# Tuning an antibody against a fungal ubiquitin-like domain

The target is a ubiquitin-like domain-containing protein from Microbotryomycetes: MQIKIKTLTGKEVSPLSALGLLSDDAAASSSTLPHSLIEMDVEPSHTTQKIKEQLEEKEGIPPAQQRLIYLGKNMPEDKTVTELKVEAGSTIHLVLSLRGGRSC

The starting binder is an antibody Fv, made of heavy and light variable domains: VH: EVQLVESGGGLVQPGGSLRLSCAASGFTFSSYLMSWVRQAPGKGLEWVANIFPVEGITYYLDSLKGRFTISRDNAKNSLYLQMNSLRAEDTAVYYCARGRGPFKRELDPWGQGTLVTVSS VL: DIQMTQSPSSLSASVGDRVTITCRASQGIRKYLAWYQQKPGKAPKLLLYAASTLQSGVPSRFSGSGSGTDFTLTISSLQPEDFATYYCQQYYLLLLTFGQGTKVEIK

Predicted starting complex, target first:
């Protein structure tokens, strides 16, 4: 299924923005898609961690620097697309962590 | 051909301000992370700031936060660095550089640089 | 912050020599490491990224290795155009840092 990853700014992660009171995702033509929107194909059995790994491969952001938010809630690493009730065409928000790195 | 051309460097007194510009061409500017990197005379490279293609996402070297502001104008294919309260240690060549994508932070290409000299 | 330490700070070598430059990160950065070449009066040029991936147009005599904290750049047979300063850079964090540089000079 295809999902959309939208990167939030510092302003967009304010309490109002982070509560899922998001700007309307009304279908913009592909010519007007914001540069912050990343389209990804995921499987219902993929975990949040797997999604972060796919995003790393695609965009070069280490999973430790990623915080994924769906419907205003942080997505637990071990939960699957099905368990989080993520549907085709859903928008997941990405918040970038400045100092989230760990020795791996 | 991808090109980045910096301008706006010059001689300024301590406490003064300058605004550097970087004109971009040959690629879809709005899809790329952009960076400023500086090099003091005879010294190594020092990262200054990044701006992501997502509006409002900027990162700075900690010691420069509050004095320097990175910004971009996607309609004009231009990157900017506003430098305030300049000090002698800010004397450097300032390079504009492009990330390898919206979030990929390895830098290619770089501009030719513009010299900023802070001296009385 | 992640500090990057290069060794040596400078070296003298002859055309045809094998040159090895090391870079050490103060904490693990996996393979989020780039190498740059800078000639006097010129802008830096990306040589390698992801520790070992050659940038397009870079000669195959350049190679990189390492993961975690210890990385190397090798020039298998030094050419006249390779006399330059080389910098490593971590991009594991969103805050970027460069090594202090290694100057490769003609002997």
């Amino acid at each position: 299924m295809q999902i959309k990853i939208k990167t939030l700014t510092g302003k967009e992660v304010s309490p109002l923005s982070a509560l899922g009171l998001l700007s309307d995702d009304a279908a913009a033509s592909s010519s007007t898609l914001p540069h912050s929107l990343i389209e990804m194909d995921v499987e219902p059995s993929h975990t949040t961690q797997k999604i972060k790994e796919q995003l790393e491969e695609k965009e070069g952001i280490p999973p430790a620097q990623q915080r994924l938010i769906y419907l205003g809630k942080n997505m637990p690493e071990d939960k699957t697309v099905t368990e989080l009730k993520v549907e085709a065409g859903s928008t997941i928000h990405l918040v970038l962590s400045l100092r989230g790195g760990r020795s791996c | 051909e991808v090109q980045l051309v910096e301008s706006g460097g010059g001689l300024v007194q301590p406490g003064g301000s300058l605004r550097l510009s970087c004109a971009a061409s040959g690629f879809t500017f709005s899809s790329y992370l952009m960076s400023w990197v500086r090099q003091a005379p005879g010294k190594g490279l020092e990262w200054v700031a990044n701006i992501f293609p997502v509006e409002g996402i900027t990162y700075y070297l900690d010691s420069l936060k509050g004095r320097f502001t990175i910004s971009r104008d996607n309609a004009k294919n231009s990157l900017y660095l506003q430098m305030n309260s300049l000090r002698a240690e800010d004397t450097a060549v300032y390079y504009c550089a492009r990330g390898r994508g919206p979030f990929k932070r390895e830098l290619d290409p770089w501009g030719q640089g513009t010299l900023v000299t802070v001296s009385s | 912050d992640i500090q990057m330490t290069q060794s040596p700070s400078s070296l003298s070598a002859s055309v045809g020599d094998r040159v090895t430059i090391t870079c050490r990160a103060s904490q693990g950065i996996r393979k989020y490491l780039a190498w740059y070449q800078q000639k006097p009066g010129k802008a830096p040029k990306l040589l390698l990224y992801a520790a070992s991936t050659l940038q397009s147009g870079v000669p195959s005599r350049f190679s990189g290795s390492g993961s975690g904290t210890d990385f190397t750049l090798t020039i298998s047979s030094l050419q006249p155009e390779d006399f330059a300063t080389y910098y490593c850079q971590q991009y594991y964090l969103l805050l970027l840092t460069f090594g202090q540089g290694t100057k490769v000079e003609i002997k």

The site combines strand residues (Thr7, Ile38, Leu94, Leu96), helical stretches (Glu56 to Glu59, Pro63 to Gln65) and loops (Leu8, Thr9, His35, Ser36, Gly60 to Pro62, Ser97, Leu98). It offers both greasy and charged surfaces.

Binder residues carry the prefix H: for heavy or L: for light, and unprefixed residues belong to the target. Numbering runs sequentially along each chain, without an antibody numbering scheme. Every structure and binding effect here is inferred by computation, and none has been measured.

Each round changes the parent sequence, meaning the best design so far. The first parent is the starting Fv, which the calculation cannot place on the target with confidence.

## H:P102R

What happens when a proline in CDR-H3, the third heavy-chain binding loop, becomes arginine? Computed binding goes up, and H:P102R enters the parent sequence.

A credible complex now appears. H:Arg102 forms a salt bridge with Glu59, hydrogen bonds to the backbone of His35 and Leu37, and lies against His35 and Ile38. Proline offers neither a charge nor a hydrogen-bond donor, so arginine plausibly supplies a missing anchor.

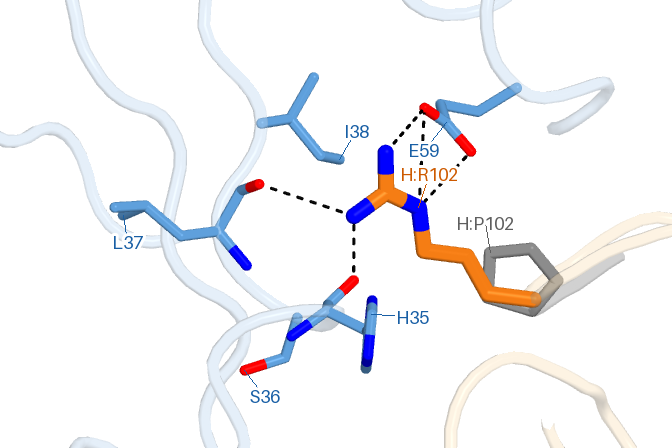
H:P102R near His35, Ser36, Leu37, Ile38 and Glu59, with the old side chain gray, the new one orange and the target's residues blue. Only one of the repeated predictions is pictured each time, with dashes for its possible hydrogen bonds; some don't hold up in repeat predictions, and the text doesn't count them.

## H:S30A

Does it matter if this CDR-H1 serine loses its hydroxyl? Computed binding holds about steady, and the parent sequence stays.

H:Ser30 only grazes His35, while alanine rests against it. The closer contact brings no clear gain, suggesting that either small side chain will do.

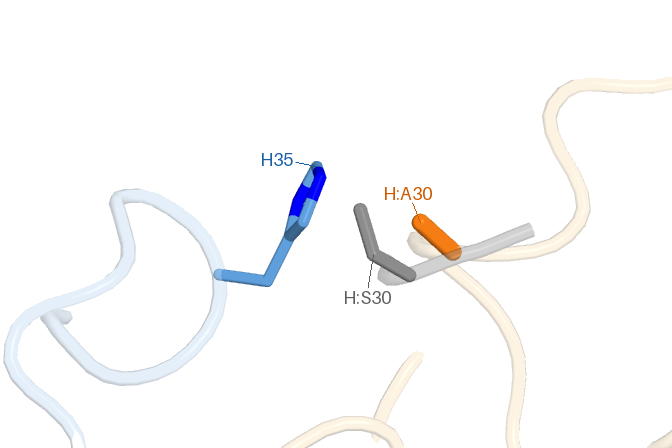
H:S30A beside target His35.

## H:R105P

How does proline fare in place of the CDR-H3 arginine at 105? The calculation disfavors it.

H:Arg105 merely brushes Gly60 and Pro62, and proline keeps no lasting contact. H:Arg102 also stops packing against His35. Since so little direct contact is lost, proline's constrained backbone may be disturbing the loop.

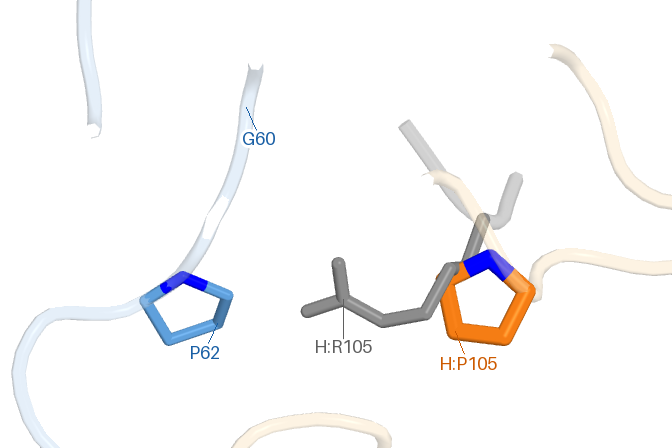
H:R105P with target Gly60 and Pro62.

## H:F52K

What if lysine replaces a phenylalanine in CDR-H2? Computed binding drops sharply.

H:Phe52 sits against Leu96, a natural pairing of two hydrophobic side chains. With lysine, the binder has no reliable placement. Losing the ring and bringing a charge to a greasy surface probably both hurt.

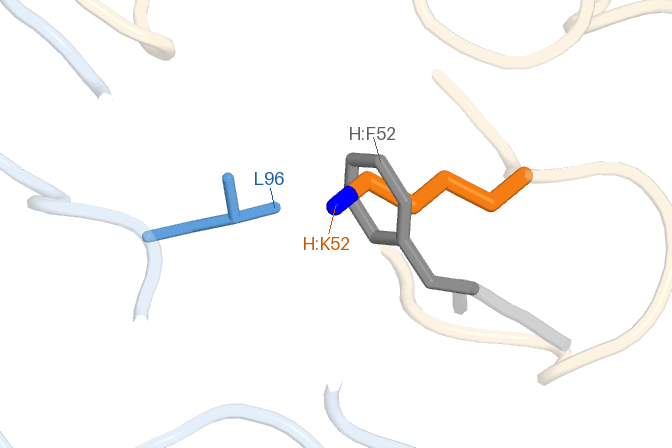
H:F52K next to target Leu96.

## H:Y59G

What follows from cutting a CDR-H2 tyrosine down to glycine? Computed binding is essentially unchanged, and the parent sequence keeps its tyrosine.

H:Tyr59 leans on Leu98, whereas glycine makes no persistent contact. That packing appears dispensable here: a contact seen in a model need not contribute much.

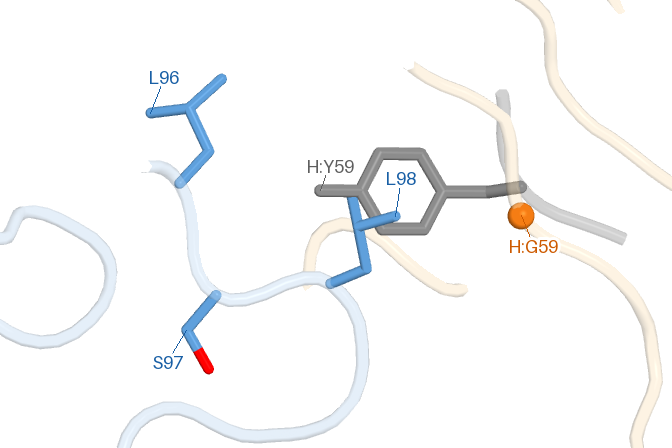
H:Y59G alongside target Leu96, Ser97 and Leu98.

## H:F103M

How does methionine compare with phenylalanine in the middle of CDR-H3? It is favored by the calculation, so H:F103M is carried forward.

The ring touches Thr7, Glu59, Ile61 and Leu96, and methionine retains only Glu59 and Ile61. H:Arg102 loses its packing on His35, but H:Arg105 gains a hydrogen bond to the Gly60 backbone. A slimmer, more flexible hydrophobic side chain may let the loop settle better despite having fewer partners.

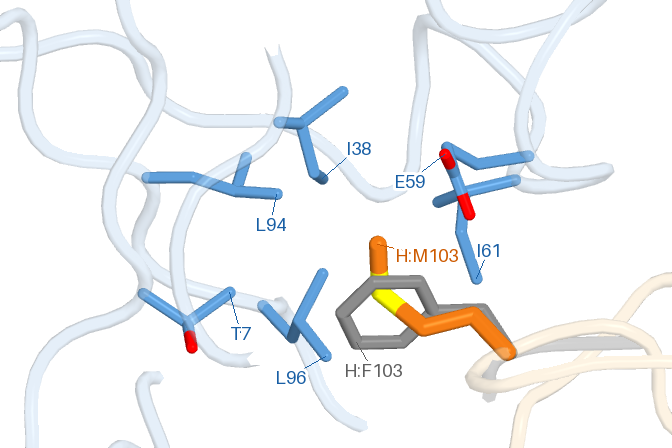
H:F103M among target Thr7, Ile38, Glu59, Ile61, Leu94 and Leu96.

## L:Y32D

What does aspartate do in place of a CDR-L1 tyrosine? It sends computed binding steeply down.

L:Tyr32 hydrogen bonds to Glu56 and packs against both Glu56 and Pro62. The aspartate variant yields no trustworthy complex. It lacks the ring and the hydroxyl donor, and its negative charge would likely repel Glu56.

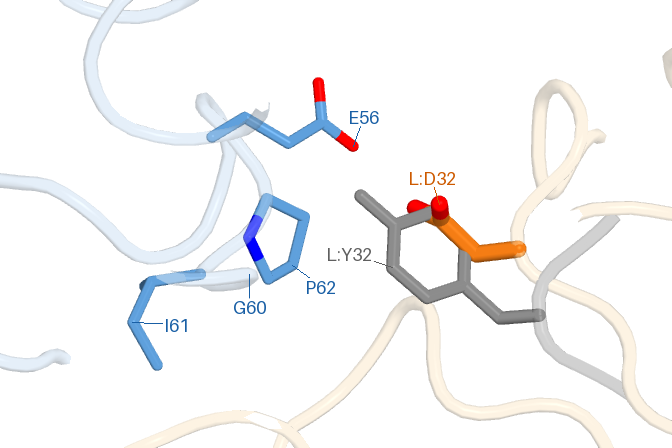
L:Y32D with target Glu56, Gly60, Ile61 and Pro62.

## L:L94V

What is the effect of shortening this CDR-L3 leucine to valine? Computed binding goes down.

L:Leu94 reaches Leu96, but valine only skims Ser97 and Leu98. The binder shifts, and H:Arg102 loses its hydrogen bond to the His35 backbone. Valine is still hydrophobic, so reach and shape seem to matter here.

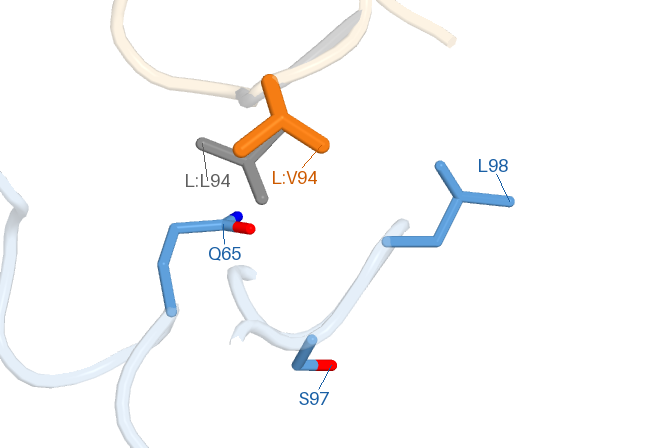
L:L94V near target Gln65, Ser97 and Leu98, with the old binder overlaid on the new pose.

## H:P53Y

What comes of exchanging a CDR-H2 proline for tyrosine? Computed binding rises, and H:P53Y joins the parent sequence.

Proline has no stable contact, while tyrosine is long enough to hydrogen bond to Thr7. Its neighbor H:Phe52 gains packing on Ile61. These additions apparently outweigh two changes at H:Arg102, which gives up its bond to the His35 backbone and now lies near the similarly charged Lys58.

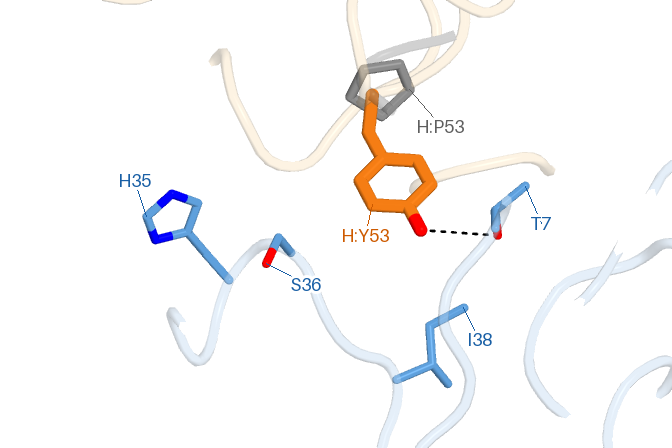
H:P53Y with target Thr7, His35, Ser36 and Ile38.

## H:R102E

How does reversing the charge at this CDR-H3 position play out? The calculation strongly disfavors it.

H:Arg102 packs on Ile38 and pairs with Glu59, with Lys58 close by. Glutamate might seem a good partner for that lysine, yet the predicted complex loses its definition. The likely reading is that Glu59 matters more, and an attraction to it has become a repulsion.

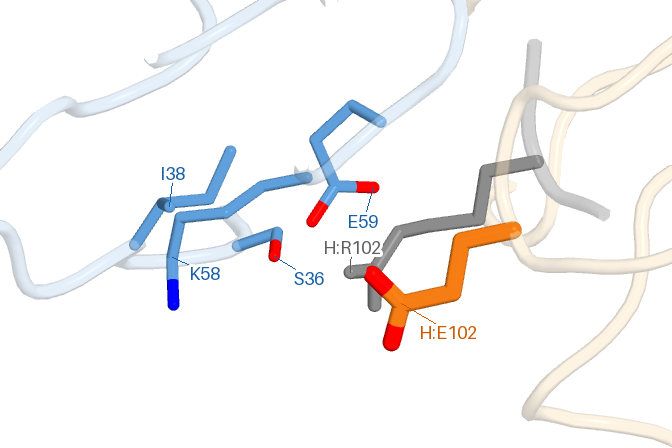
H:R102E near target Ser36, Ile38, Lys58 and Glu59.

## L:L93I

Does swapping a CDR-L3 leucine for its isomer make a difference? Computed binding hardly moves, so the substitution is not kept.

Both side chains rest on Arg99. Next door, L:Leu94 gains a backbone-to-backbone hydrogen bond with Leu98, without evident benefit. The position seems indifferent to where the side chain branches.

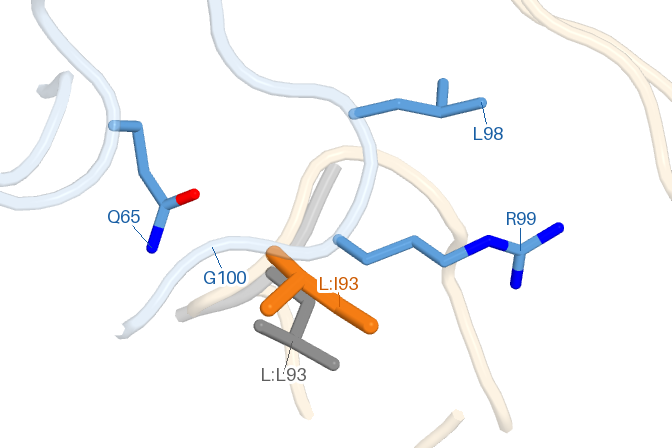
L:L93I with target Gln65, Leu98, Arg99 and Gly100.

## H:K104L

What happens when leucine takes over from a CDR-H3 lysine? Computed binding falls a long way.

H:Lys104 lies along Glu59 and Gly60, which leucine scarcely reaches. H:Arg102 is no longer close to Lys58, but any relief from that repulsion fails to compensate. Although the lysine forms no modelled salt bridge, its length and positive charge probably suit this acidic stretch.

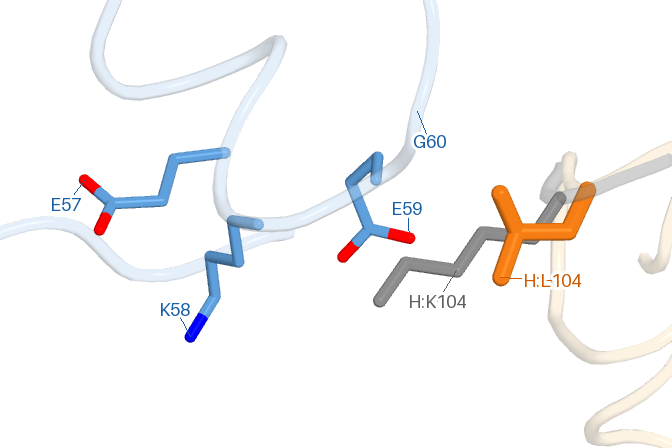
H:K104L beside target Glu57, Lys58, Glu59 and Gly60.

## H:R102V + L:L94S

How do valine in CDR-H3 and serine in CDR-L3 fare together? The pair is heavily disfavored by the calculation.

No dependable placement remains. Valine cannot reproduce the salt bridge from H:Arg102 to Glu59, and small, polar serine is a poor stand-in for L:Leu94 against Leu96. Both positions are sensitive in earlier rounds, so the blame cannot be divided.

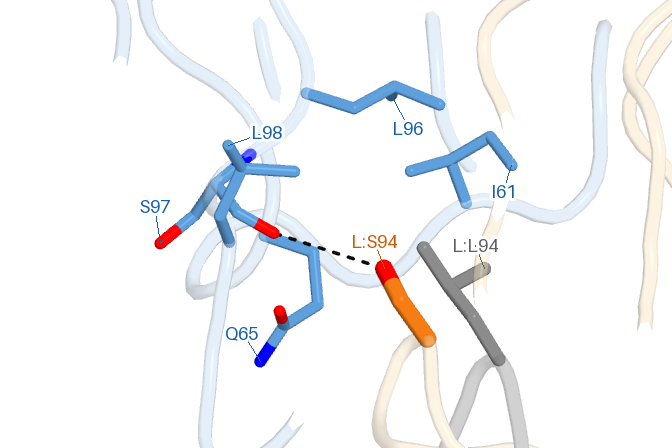
L:L94S, one substitution of the pair, with target Ile61, Gln65, Leu96, Ser97 and Leu98.

## H:R102A + L:L95G

What about alanine in CDR-H3 combined with glycine in CDR-L3? Computed binding goes down by a wide margin.

The calculation again cannot settle on a complex. Alanine removes the arginine that meets Ile38 and Glu59, and glycine removes the leucine that covers Leu98 and Arg99. The result fits a need for H:Arg102, but it does not isolate either substitution.

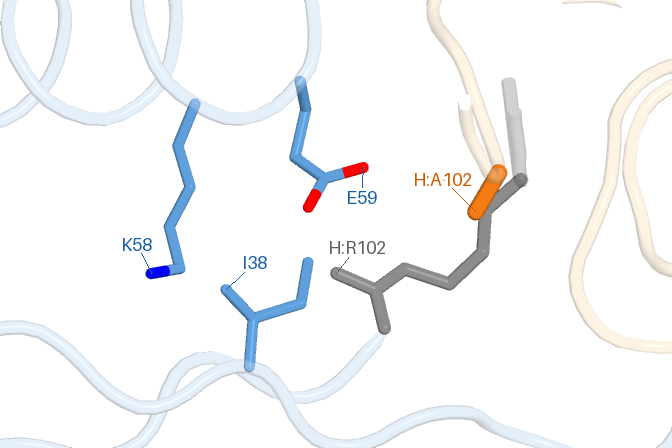
H:R102A, one substitution of the pair, near target Ile38, Lys58 and Glu59.

## H:I57L + L:L93S

Where does leucine in CDR-H2 plus serine in CDR-L3 lead? Computed binding goes up, and both enter the parent sequence.

H:Ile57 packs on Thr7 and Thr9, whereas leucine only brushes those two, Leu8 and Leu96. L:Leu93 rests on Arg99, while serine lightly touches Gln65. Nearby, the L:Tyr92 backbone gains a hydrogen bond to Gln65, and L:Leu94 adds packing on Leu98.

There are losses too. H:Phe52 leaves Ile61, and Arg99 loses both its salt bridge with H:Asp62 and its contact with L:Leu95. CDR-L3 may be seating better, but the contacts do not clearly explain the gain, and neither substitution can take the credit alone.

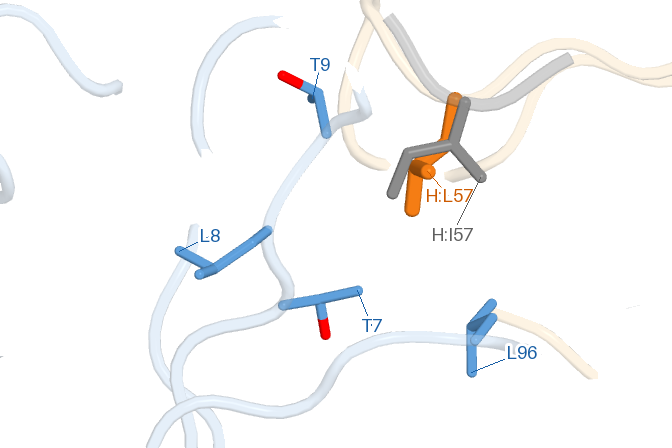
H:I57L, one substitution of the pair, with target Thr7, Leu8, Thr9 and Leu96.

## The resulting design

The best design overall carries H:P53Y + H:I57L + H:P102R + H:F103M + L:L93S. Its computed binding is far above that of the start, and its interface is predicted with confidence.

Its sequence is: VH: EVQLVESGGGLVQPGGSLRLSCAASGFTFSSYLMSWVRQAPGKGLEWVANIFYVEGLTYYLDSLKGRFTISRDNAKNSLYLQMNSLRAEDTAVYYCARGRGRMKRELDPWGQGTLVTVSS VL: DIQMTQSPSSLSASVGDRVTITCRASQGIRKYLAWYQQKPGKAPKLLLYAASTLQSGVPSRFSGSGSGTDFTLTISSLQPEDFATYYCQQYYSLLLTFGQGTKVEIK

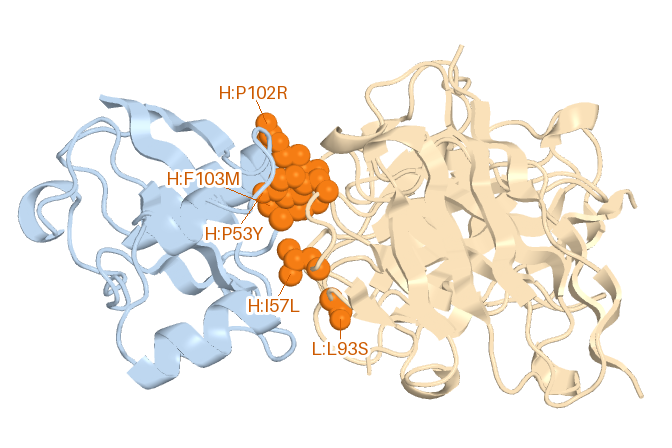
The whole final complex, with the target pale blue, the binder pale orange and side chains that differ from the start as orange spheres.

## What this target wants from a binder

The predictions favor long, positive side chains facing the acidic helix. H:Arg102 pairs with Glu59 and packs on Ile38, with H:Lys104 also against Glu59. Flexible, hydrophobic H:Met103 fits against Glu59 and Ile61, and H:Arg105 bonds to the Gly60 backbone. Glu56 takes a hydrogen bond from L:Tyr32 and a salt bridge from L:Arg30, though the latter position is untested.

Around Leu96, the calculation prefers sizeable hydrophobic residues, namely H:Phe52 and L:Leu94. The latter also covers Leu98, together with L:Leu95. Tyrosine is favored at H:53, where in the final model it hydrogen bonds to Thr7 and the Ser36 backbone. Positions H:30, H:59 and L:93 look more forgiving.

The predictions argue against acidic residues facing Glu56 or Glu59, lysine against Leu96, a shorter side chain at L:94, leucine at H:104 and proline at H:105.